Nanobody recognition of a bacterial DNA repair methyltransferase

The target is a bacterial methylated-DNA--protein-cysteine methyltransferase, a protein that repairs DNA by moving a methyl group from a damaged base onto one of its own cysteines.

Target sequence: MPLPAILHTVAIPTPAGEFQAHFSADGLVRLDFPKRRNDSSLAGPSSLPAPFRTWAEATKAALEDALADRRSAEPAALPPLDLSGATPFRRRVWAELRRIPRGMTQSYGEIAEALGKRRAARAVGGACGANPVPVLIPCHRVLAANGRLGGFSGGLEWKRRLLAIEGVLLT

Starting nanobody sequence: QLQLVESGGGLVQAGGSLRLSCTASGSTVSMGWFRQGPGKEREFVAYINLLYGFTYYADSVKGRFTISRDNAKNTLYLQMNSLKSEDTAVYYCAAIVSYFSPDLVWGKGTRVTVSS

A model of the two together, with the target as the first chain:
Amino acid sequence: MPLPAILHTVAIPTPAGEFQAHFSADGLVRLDFPKRRNDSSLAGPSSLPAPFRTWAEATKAALEDALADRRSAEPAALPPLDLSGATPFRRRVWAELRRIPRGMTQSYGEIAEALGKRRAARAVGGACGANPVPVLIPCHRVLAANGRLGGFSGGLEWKRRLLAIEGVLLT
Amino acid sequence: QLQLVESGGGLVQAGGSLRLSCTASGSTVSMGWFRQGPGKEREFVAYINLLYGFTYYADSVKGRFTISRDNAKNTLYLQMNSLKSEDTAVYYCAAIVSYFSPDLVWGKGTRVTVSS
Repeated sequence: MPLPAILHTVAIPTPAGEFQAHFSADGLVRLDFPKRRNDSSLAGPSSLPAPFRTWAEATKAALEDALADRRSAEPAALPPLDLSGATPFRRRVWAELRRIPRGMTQSYGEIAEALGKRRAARAVGGACGANPVPVLIPCHRVLAANGRLGGFSGGLEWKRRLLAIEGVLLT
Repeated sequence: QLQLVESGGGLVQAGGSLRLSCTASGSTVSMGWFRQGPGKEREFVAYINLLYGFTYYADSVKGRFTISRDNAKNTLYLQMNSLKSEDTAVYYCAAIVSYFSPDLVWGKGTRVTVSS
């Protein structure tokens, strides 16, 4: 599967730092966590033409909603996601992740079972690690056995932070 | 400076029941129980997400233990039924107190001993 061509990369400032969003012609392809060194050379959302400006604004709103310290009655709408570079299996896993409510967690095995593939927990873990749009596709809500943290593409500190915002108690 | 005070530990016969309590001195985001048995690492037992109401249990205690909260008393409970000798441990209350910090605040613990 060829990766979508990235047309714009834009800085998305949030209270938790500056994310980077990468857009193709069809939507958001990748979201990067803030770096320890802030590279402010990226353009902000207001410099983009339509539809990219609208998608960047939706990305910002969705990130701010995900990072908020309280429940939102109306979660922010996501921009279109361009997941065309991923295998059908990975896309099915990510779709199942989007069904996990804020504040709830599931195990890799529970996701595999939901997909009708009860022996695929390791492959589900691989798909979670390949998630190109963390936070918005909530792979942080998937834990290893017995509530153990497991891995995370953004690093374990970000996983702990996101789970703490959602009230998830970890070891 | 949140304080967590556990109570309800003691000696109980196998098959018996105990209820542990943990009173928090202030607001919490989530609260739960961990335990440390003799010669073992501390392990997760159960918690309740106070923001969303979800409860979670370790596999070893599912069906035997029930976690609940009395919001008016700011008190967390752990009802422990069908106790086994392997449930012998010091039980620690833990809480998340800030939406933006993963750090847990810990109680001092209460000892549960299950005799055969």

The site on the target consists mostly of loops: D69 to R71, R102 to T105, and the tail from G167 to T171. Helical residues R160, A164, I165 and E166 complete it. Both chains are numbered sequentially, without an antibody numbering scheme.

All structures and binding outcomes here are computed predictions, not measurements. Each candidate carries one or two replacements in the binder and is compared with the baseline, the best design up to that point.

(1) Y47→M replaces a tyrosine that rests against target V168 and L169. The candidate behaves, in prediction, as a compromised binder. It has no reliable placement on the target, so the methionine's contacts are unknown. A flexible chain may cover these nonpolar residues less well than a broad ring.

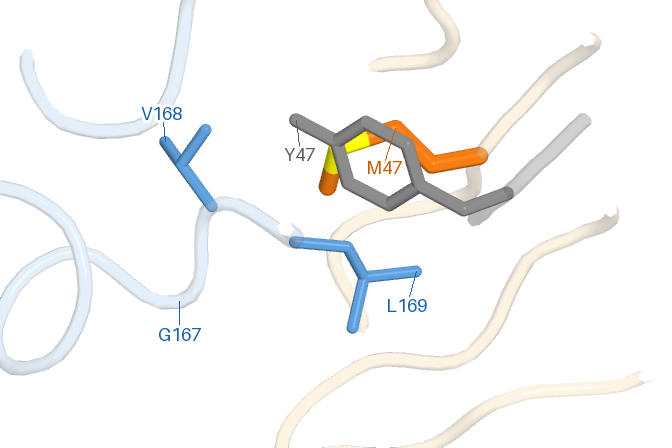
Y47→M beside target G167, V168 and L169, with the old side chain gray, the new one orange and target residues blue. Each close-up shows one of several predicted models, with close polar atoms joined by dashes; the text goes by what most predictions agree on, which may be fewer bonds.

(2) N49→Y replaces an asparagine that lies against target G167 and hydrogen-bonds to the backbone of G103, E166 and G167. Against the baseline, the change is predicted to leave a poorer binder. No dependable complex emerges. A bulky ring probably cannot bridge these stretches of backbone as the compact amide does.

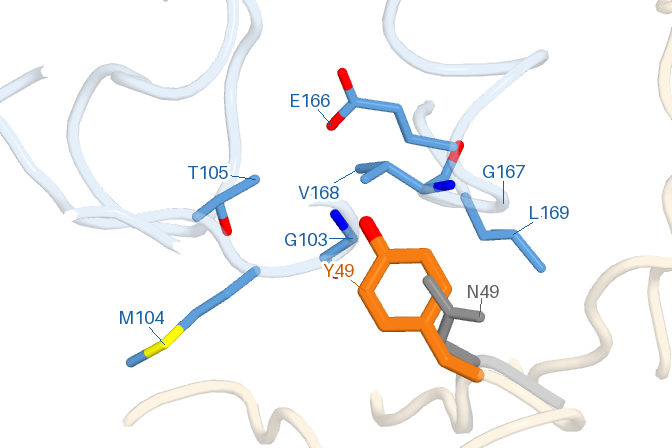
N49→Y, overlaid on the earlier design's pose, near target G103, E166 and G167.

(3) S30→R replaces a serine hydrogen-bonded to the backbone of target G167. Set against the baseline, the candidate shows inferior computed binding. Its position on the target is uncertain, but arginine may be too long to sit so near the backbone.

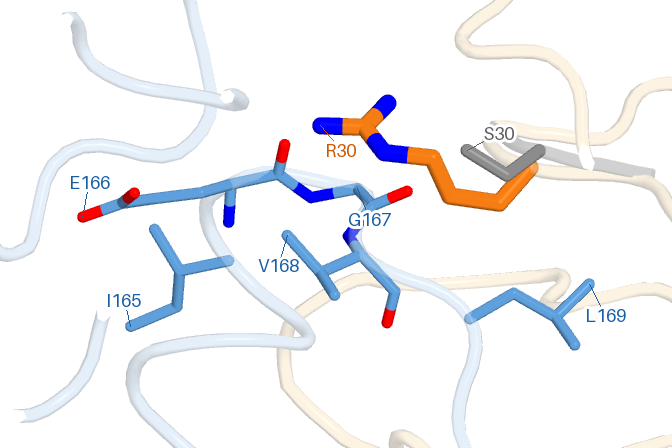
S30→R, overlaid on the earlier design's pose, beside target I165 to L169.

(4) Y56→R replaces a tyrosine hydrogen-bonded to the backbone of target T105. The modelled candidate behaves as a binder about equivalent to the baseline and is not carried forward. Arginine keeps the bond and adds a salt bridge to target E110, while binder F54 gains contact with target P101. The cost of stripping water from the charges may offset their attraction.

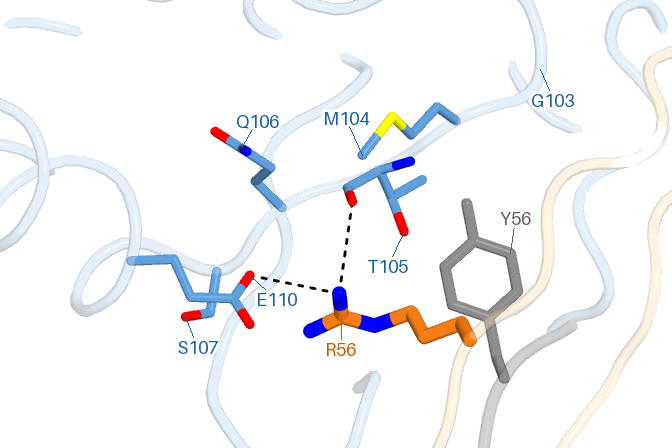
Y56→R with target M104, T105 and E110.

(5) Y56→F removes only the hydroxyl from the same tyrosine, the partner of the target T105 backbone. The replacement is predicted to make a better binder, and this candidate becomes the baseline. The hydrogen bond disappears, F56 settles against target M104, and binder F54 again reaches target P101. Nonpolar contact with methionine appears to be worth more here than the polar link.

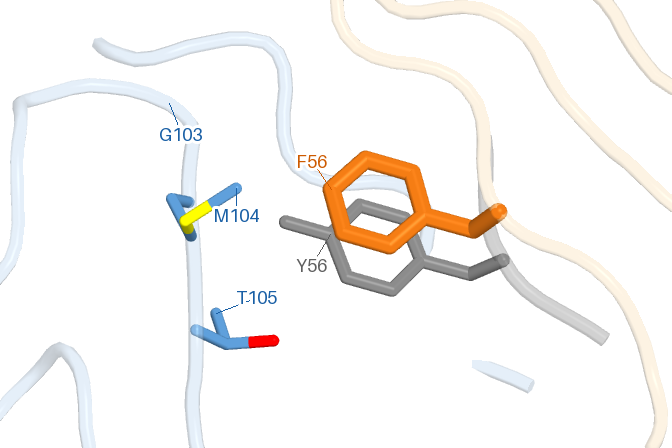
Y56→F with target G103, M104 and T105.

(6) F56→L and L104→F alter residues that touch target M104 and L169, respectively. Compared with the new baseline, predicted binding is far inferior, and no bound arrangement can be trusted. Losing the ring at 56 may uncover the methionine, or adding one at 104 may crowd the target's tail. The pair does not separate these effects.

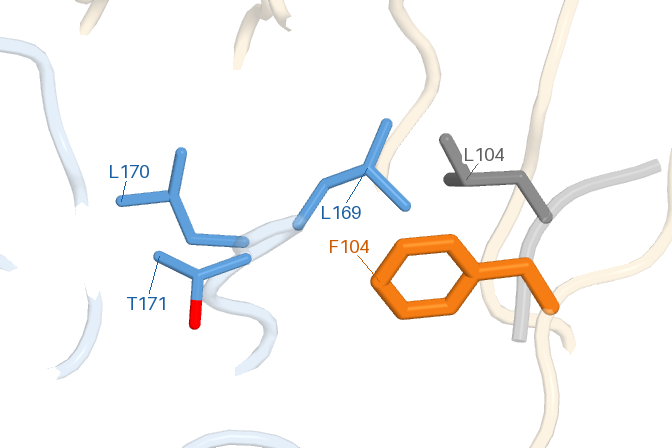
L104→F beside target L169, L170 and T171.

(7) N49→K and L51→E replace the backbone-bridging asparagine and a leucine lying against target R71. The candidate behaves as a severely compromised binder in the calculation, with no settled placement. Glutamate could in principle pair with arginine, but lysine cannot both donate and accept hydrogen bonds as an amide does. Either replacement may be responsible.

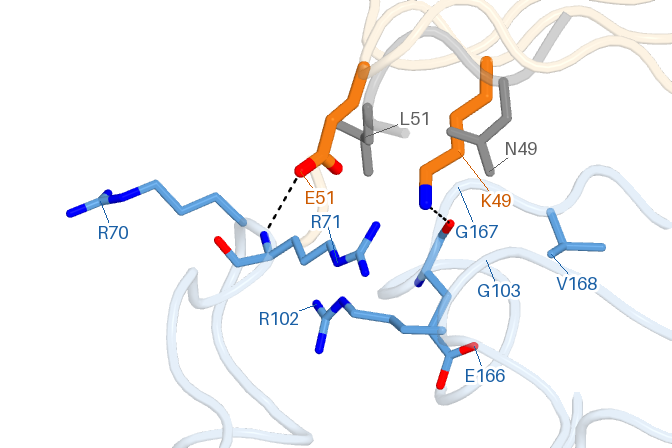
N49→K and L51→E near target R71, G103, E166 and G167.

(8) G32→Y and L51→D replace a glycine that only grazes target L169 and the leucine beside target R71. Together they are expected to leave a much poorer binder. The new contacts cannot be assigned. There may be no room for a ring at 32, although both candidates with an acid at 51 fare badly, so losing the leucine may also matter.

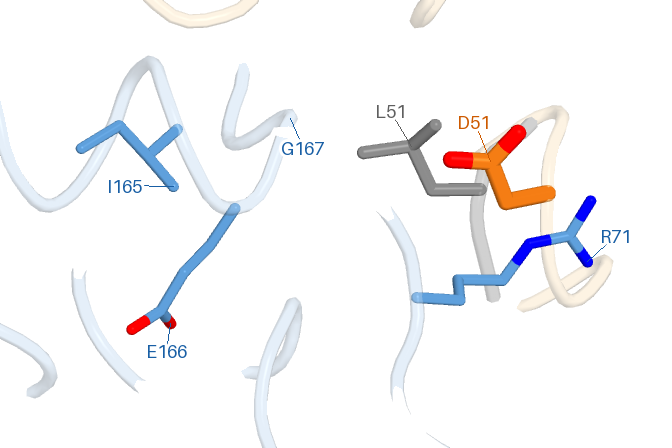
L51→D, overlaid on the earlier design's pose, near target R71 and I165 to G167.

(9) S30→Q puts a longer polar side chain in place of the serine bonded to the backbone of target G167. Set against the baseline, its computed binding is far inferior, and the complex is poorly defined. Glutamine can also form hydrogen bonds, which suggests that serine's short reach matters as well as its polarity.

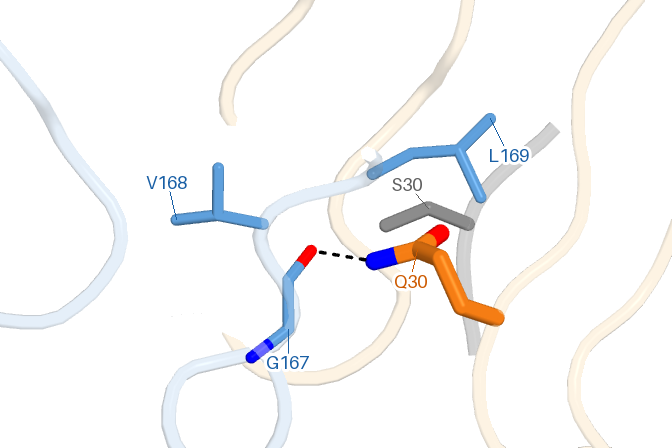
S30→Q beside target G167, V168 and L169.

(10) L50→E and Y52→Q replace a leucine with no consistent target partner and a tyrosine that nestles among target R71, R102, G103 and E166, hydrogen-bonding to R102. The candidate is modelled as a greatly compromised binder and finds no convincing orientation. Loss of the ring is the likelier cause, though the added charge may contribute.

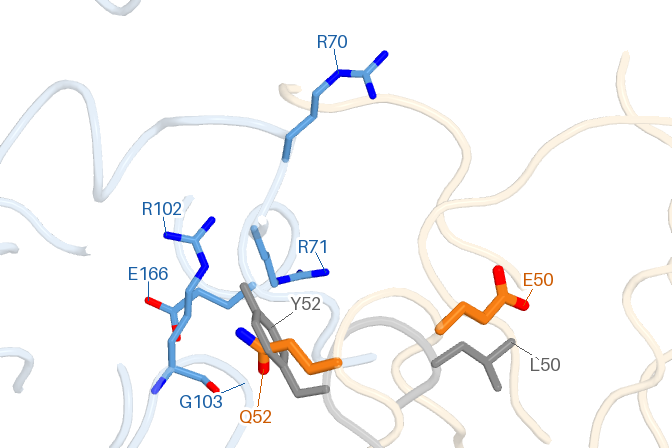
Y52→Q and L50→E near target R71, R102, G103 and E166.

(11) F54→I and P102→I replace a phenylalanine covering target P101, G103 and M104 and a proline touching target R160. The pair is predicted to make a far poorer binder, whose contacts remain unresolved. Branched isoleucine may fit the target loop less well than a flat ring, or removing proline may loosen the binder's own loop.

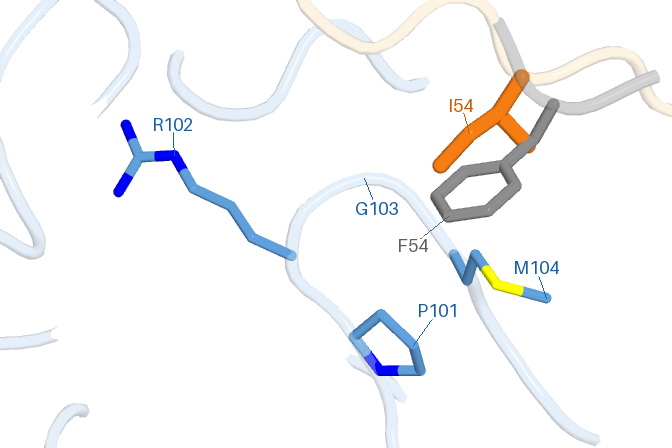
F54→I beside target P101 to M104.

(12) Y52→S shortens the tyrosine held among target R71, R102, G103 and E166, this time with no accompanying change. Predicted binding is far inferior to that of the baseline. Although no reliable structure results, this candidate isolates the importance of Y52. Serine keeps a hydroxyl but presumably can neither fill the ring's space nor reach as far.

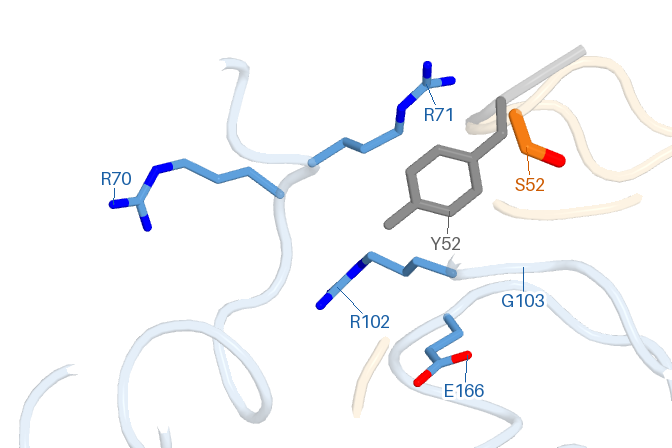
Y52→S near target R71, R102, G103 and E166.

(13) Y99→V replaces a tyrosine that leans on target D69 and whose backbone hydrogen-bonds to that of target I165. The candidate behaves as an improved binder in prediction and becomes the baseline, retaining F56. Valine touches target D69, A164 and I165, and the backbone bond is no longer seen. A compact nonpolar group seems to sit better against this helical patch.

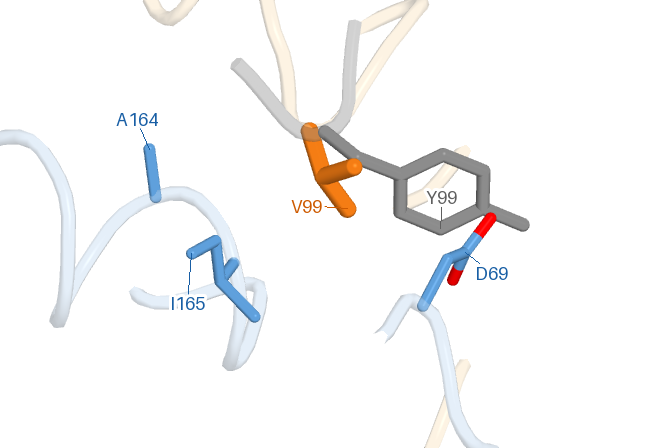
Y99→V with target D69, A164 and I165.

(14) S30→L and F54→Y replace the serine bonded to target G167 and the phenylalanine lying over the target loop around G103 and M104. Against the baseline, they are expected to leave a much poorer binder. The bound geometry is uncertain. Leucine fits the pattern of larger residues faring badly at 30, so the effect of the new hydroxyl at 54 cannot be judged.

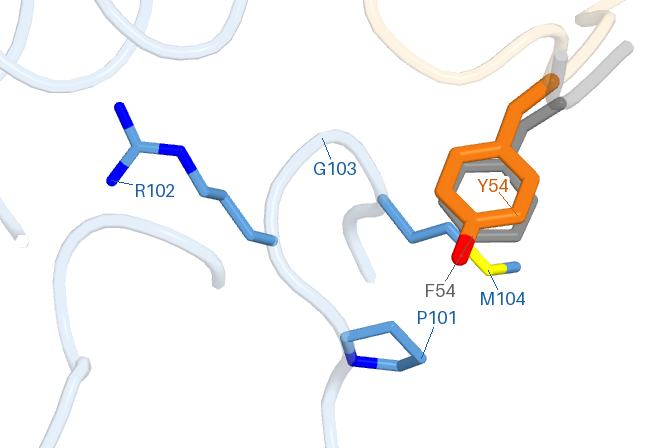
F54→Y beside target P101 to M104.

(15) F56→N exchanges the ring on target M104 for a small amide. Set against the baseline, its modelled binding is inferior. Asparagine hydrogen-bonds to target T105, binder K62 forms a salt bridge with target E110, and binder F100 meets target D69. Meanwhile binder F44 and V99 lose target T171 and A164, respectively, and binder Y47 loses a bond to the backbone of target L169. The new polar links apparently do not repay the lost packing.

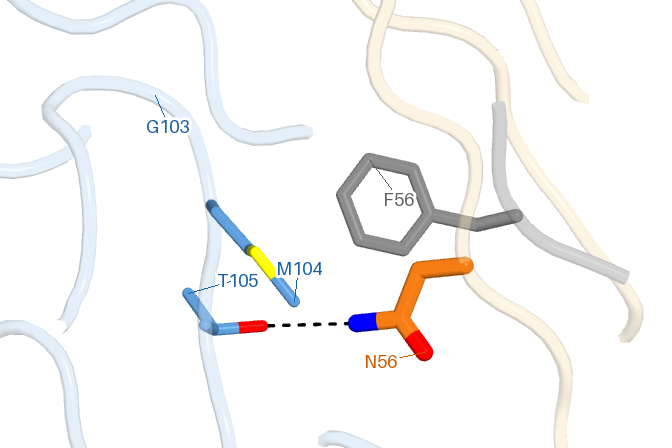
F56→N with target G103, M104 and T105.

(16) I96→L and L104→V reshape two nonpolar residues that both touch target L169. The computed candidate behaves as an improved binder and becomes the baseline. V104 stays on target L169, while L96 now meets target A164 and G167. Binder P102 trades target A164 for R160, binder W106 takes over target T171 from binder F44, and binder Y47 loses its bond to the L169 backbone. Packing may be better spread across helix and tail, but neither replacement can be credited alone.

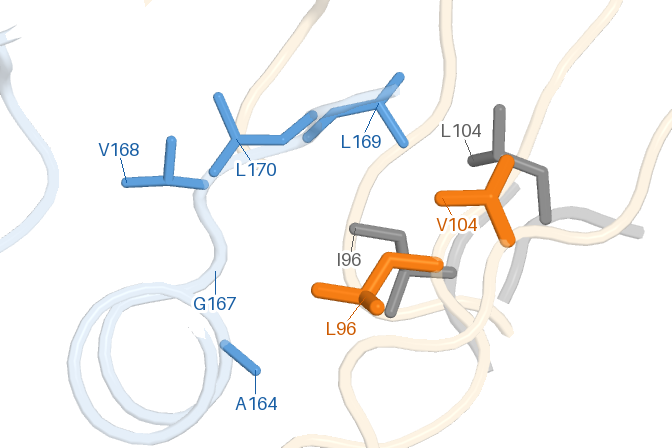
I96→L and L104→V with target A164, G167 and L169.

(17) N49→S shortens the asparagine that links the backbones of target G103, E166 and G167. The change is predicted to leave a far poorer binder, with no trustworthy placement. Since smaller and larger substitutes both fare badly, the position probably depends on the particular reach and geometry of the amide.

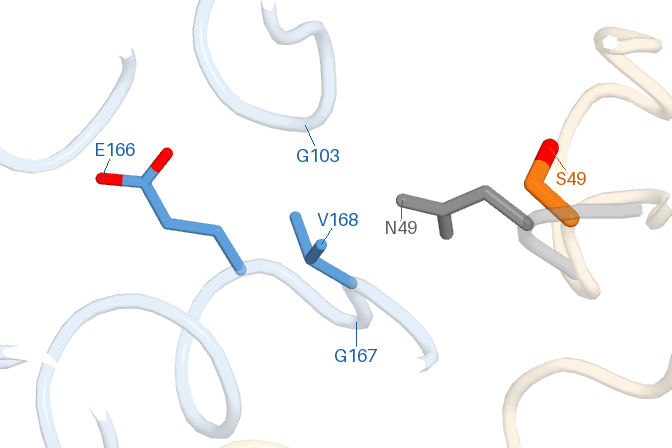
N49→S, overlaid on the earlier design's pose, near target G103, E166 and G167.

The best design overall is candidate 16, which carries Y56→F, I96→L, Y99→V and L104→V. Its predicted binding is far better than that of the starting nanobody, although its interface is modelled with only moderate confidence.

Final nanobody sequence: QLQLVESGGGLVQAGGSLRLSCTASGSTVSMGWFRQGPGKEREFVAYINLLYGFTFYADSVKGRFTISRDNAKNTLYLQMNSLKSEDTAVYYCAALVSVFSPDVVWGKGTRVTVSS

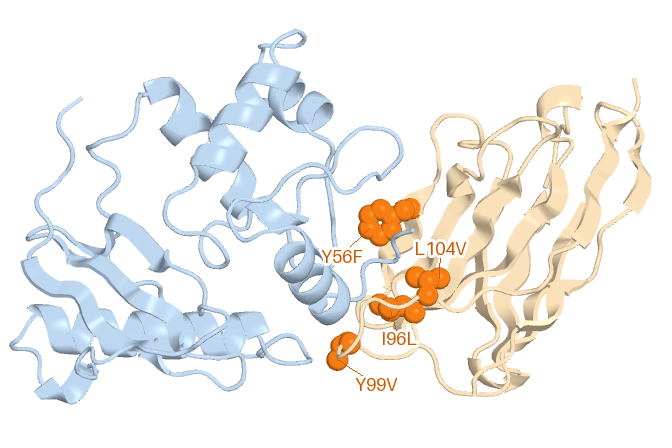
The final complex, with the target pale blue, the binder pale orange and the side chains that differ from the start as orange spheres.

The predictions favor a binder that meets this target's exposed backbone with short polar side chains: serine at 30 for target G167, and asparagine at 49 to bridge target G103, E166 and G167. They also favor tyrosine at 52, lying among target R71, R102, G103 and E166.

Around these anchors, the preferred surface is largely nonpolar. Binder Y47 covers target V168 and L169, and binder F56 lies on target M104. Binder F54 shares that loop and binder P102 meets target R160, though neither is varied alone. Aliphatic residues suit the helix and tail, with valine at 99 and the combination of leucine at 96 and valine at 104. Binder F34 and W106 also touch the tail but are untested.

The changes to avoid, on these predictions, are enlarging binder S30, substituting N49, and removing the rings at 47 or 52. Acids at 50 or 51 and added bulk at 32 or 104 are suspect, on the weaker evidence of paired replacements. An extra salt bridge or hydrogen bond is no assurance of improvement here, where the predicted gains come with refitting nonpolar side chains while the polar anchors stay in place.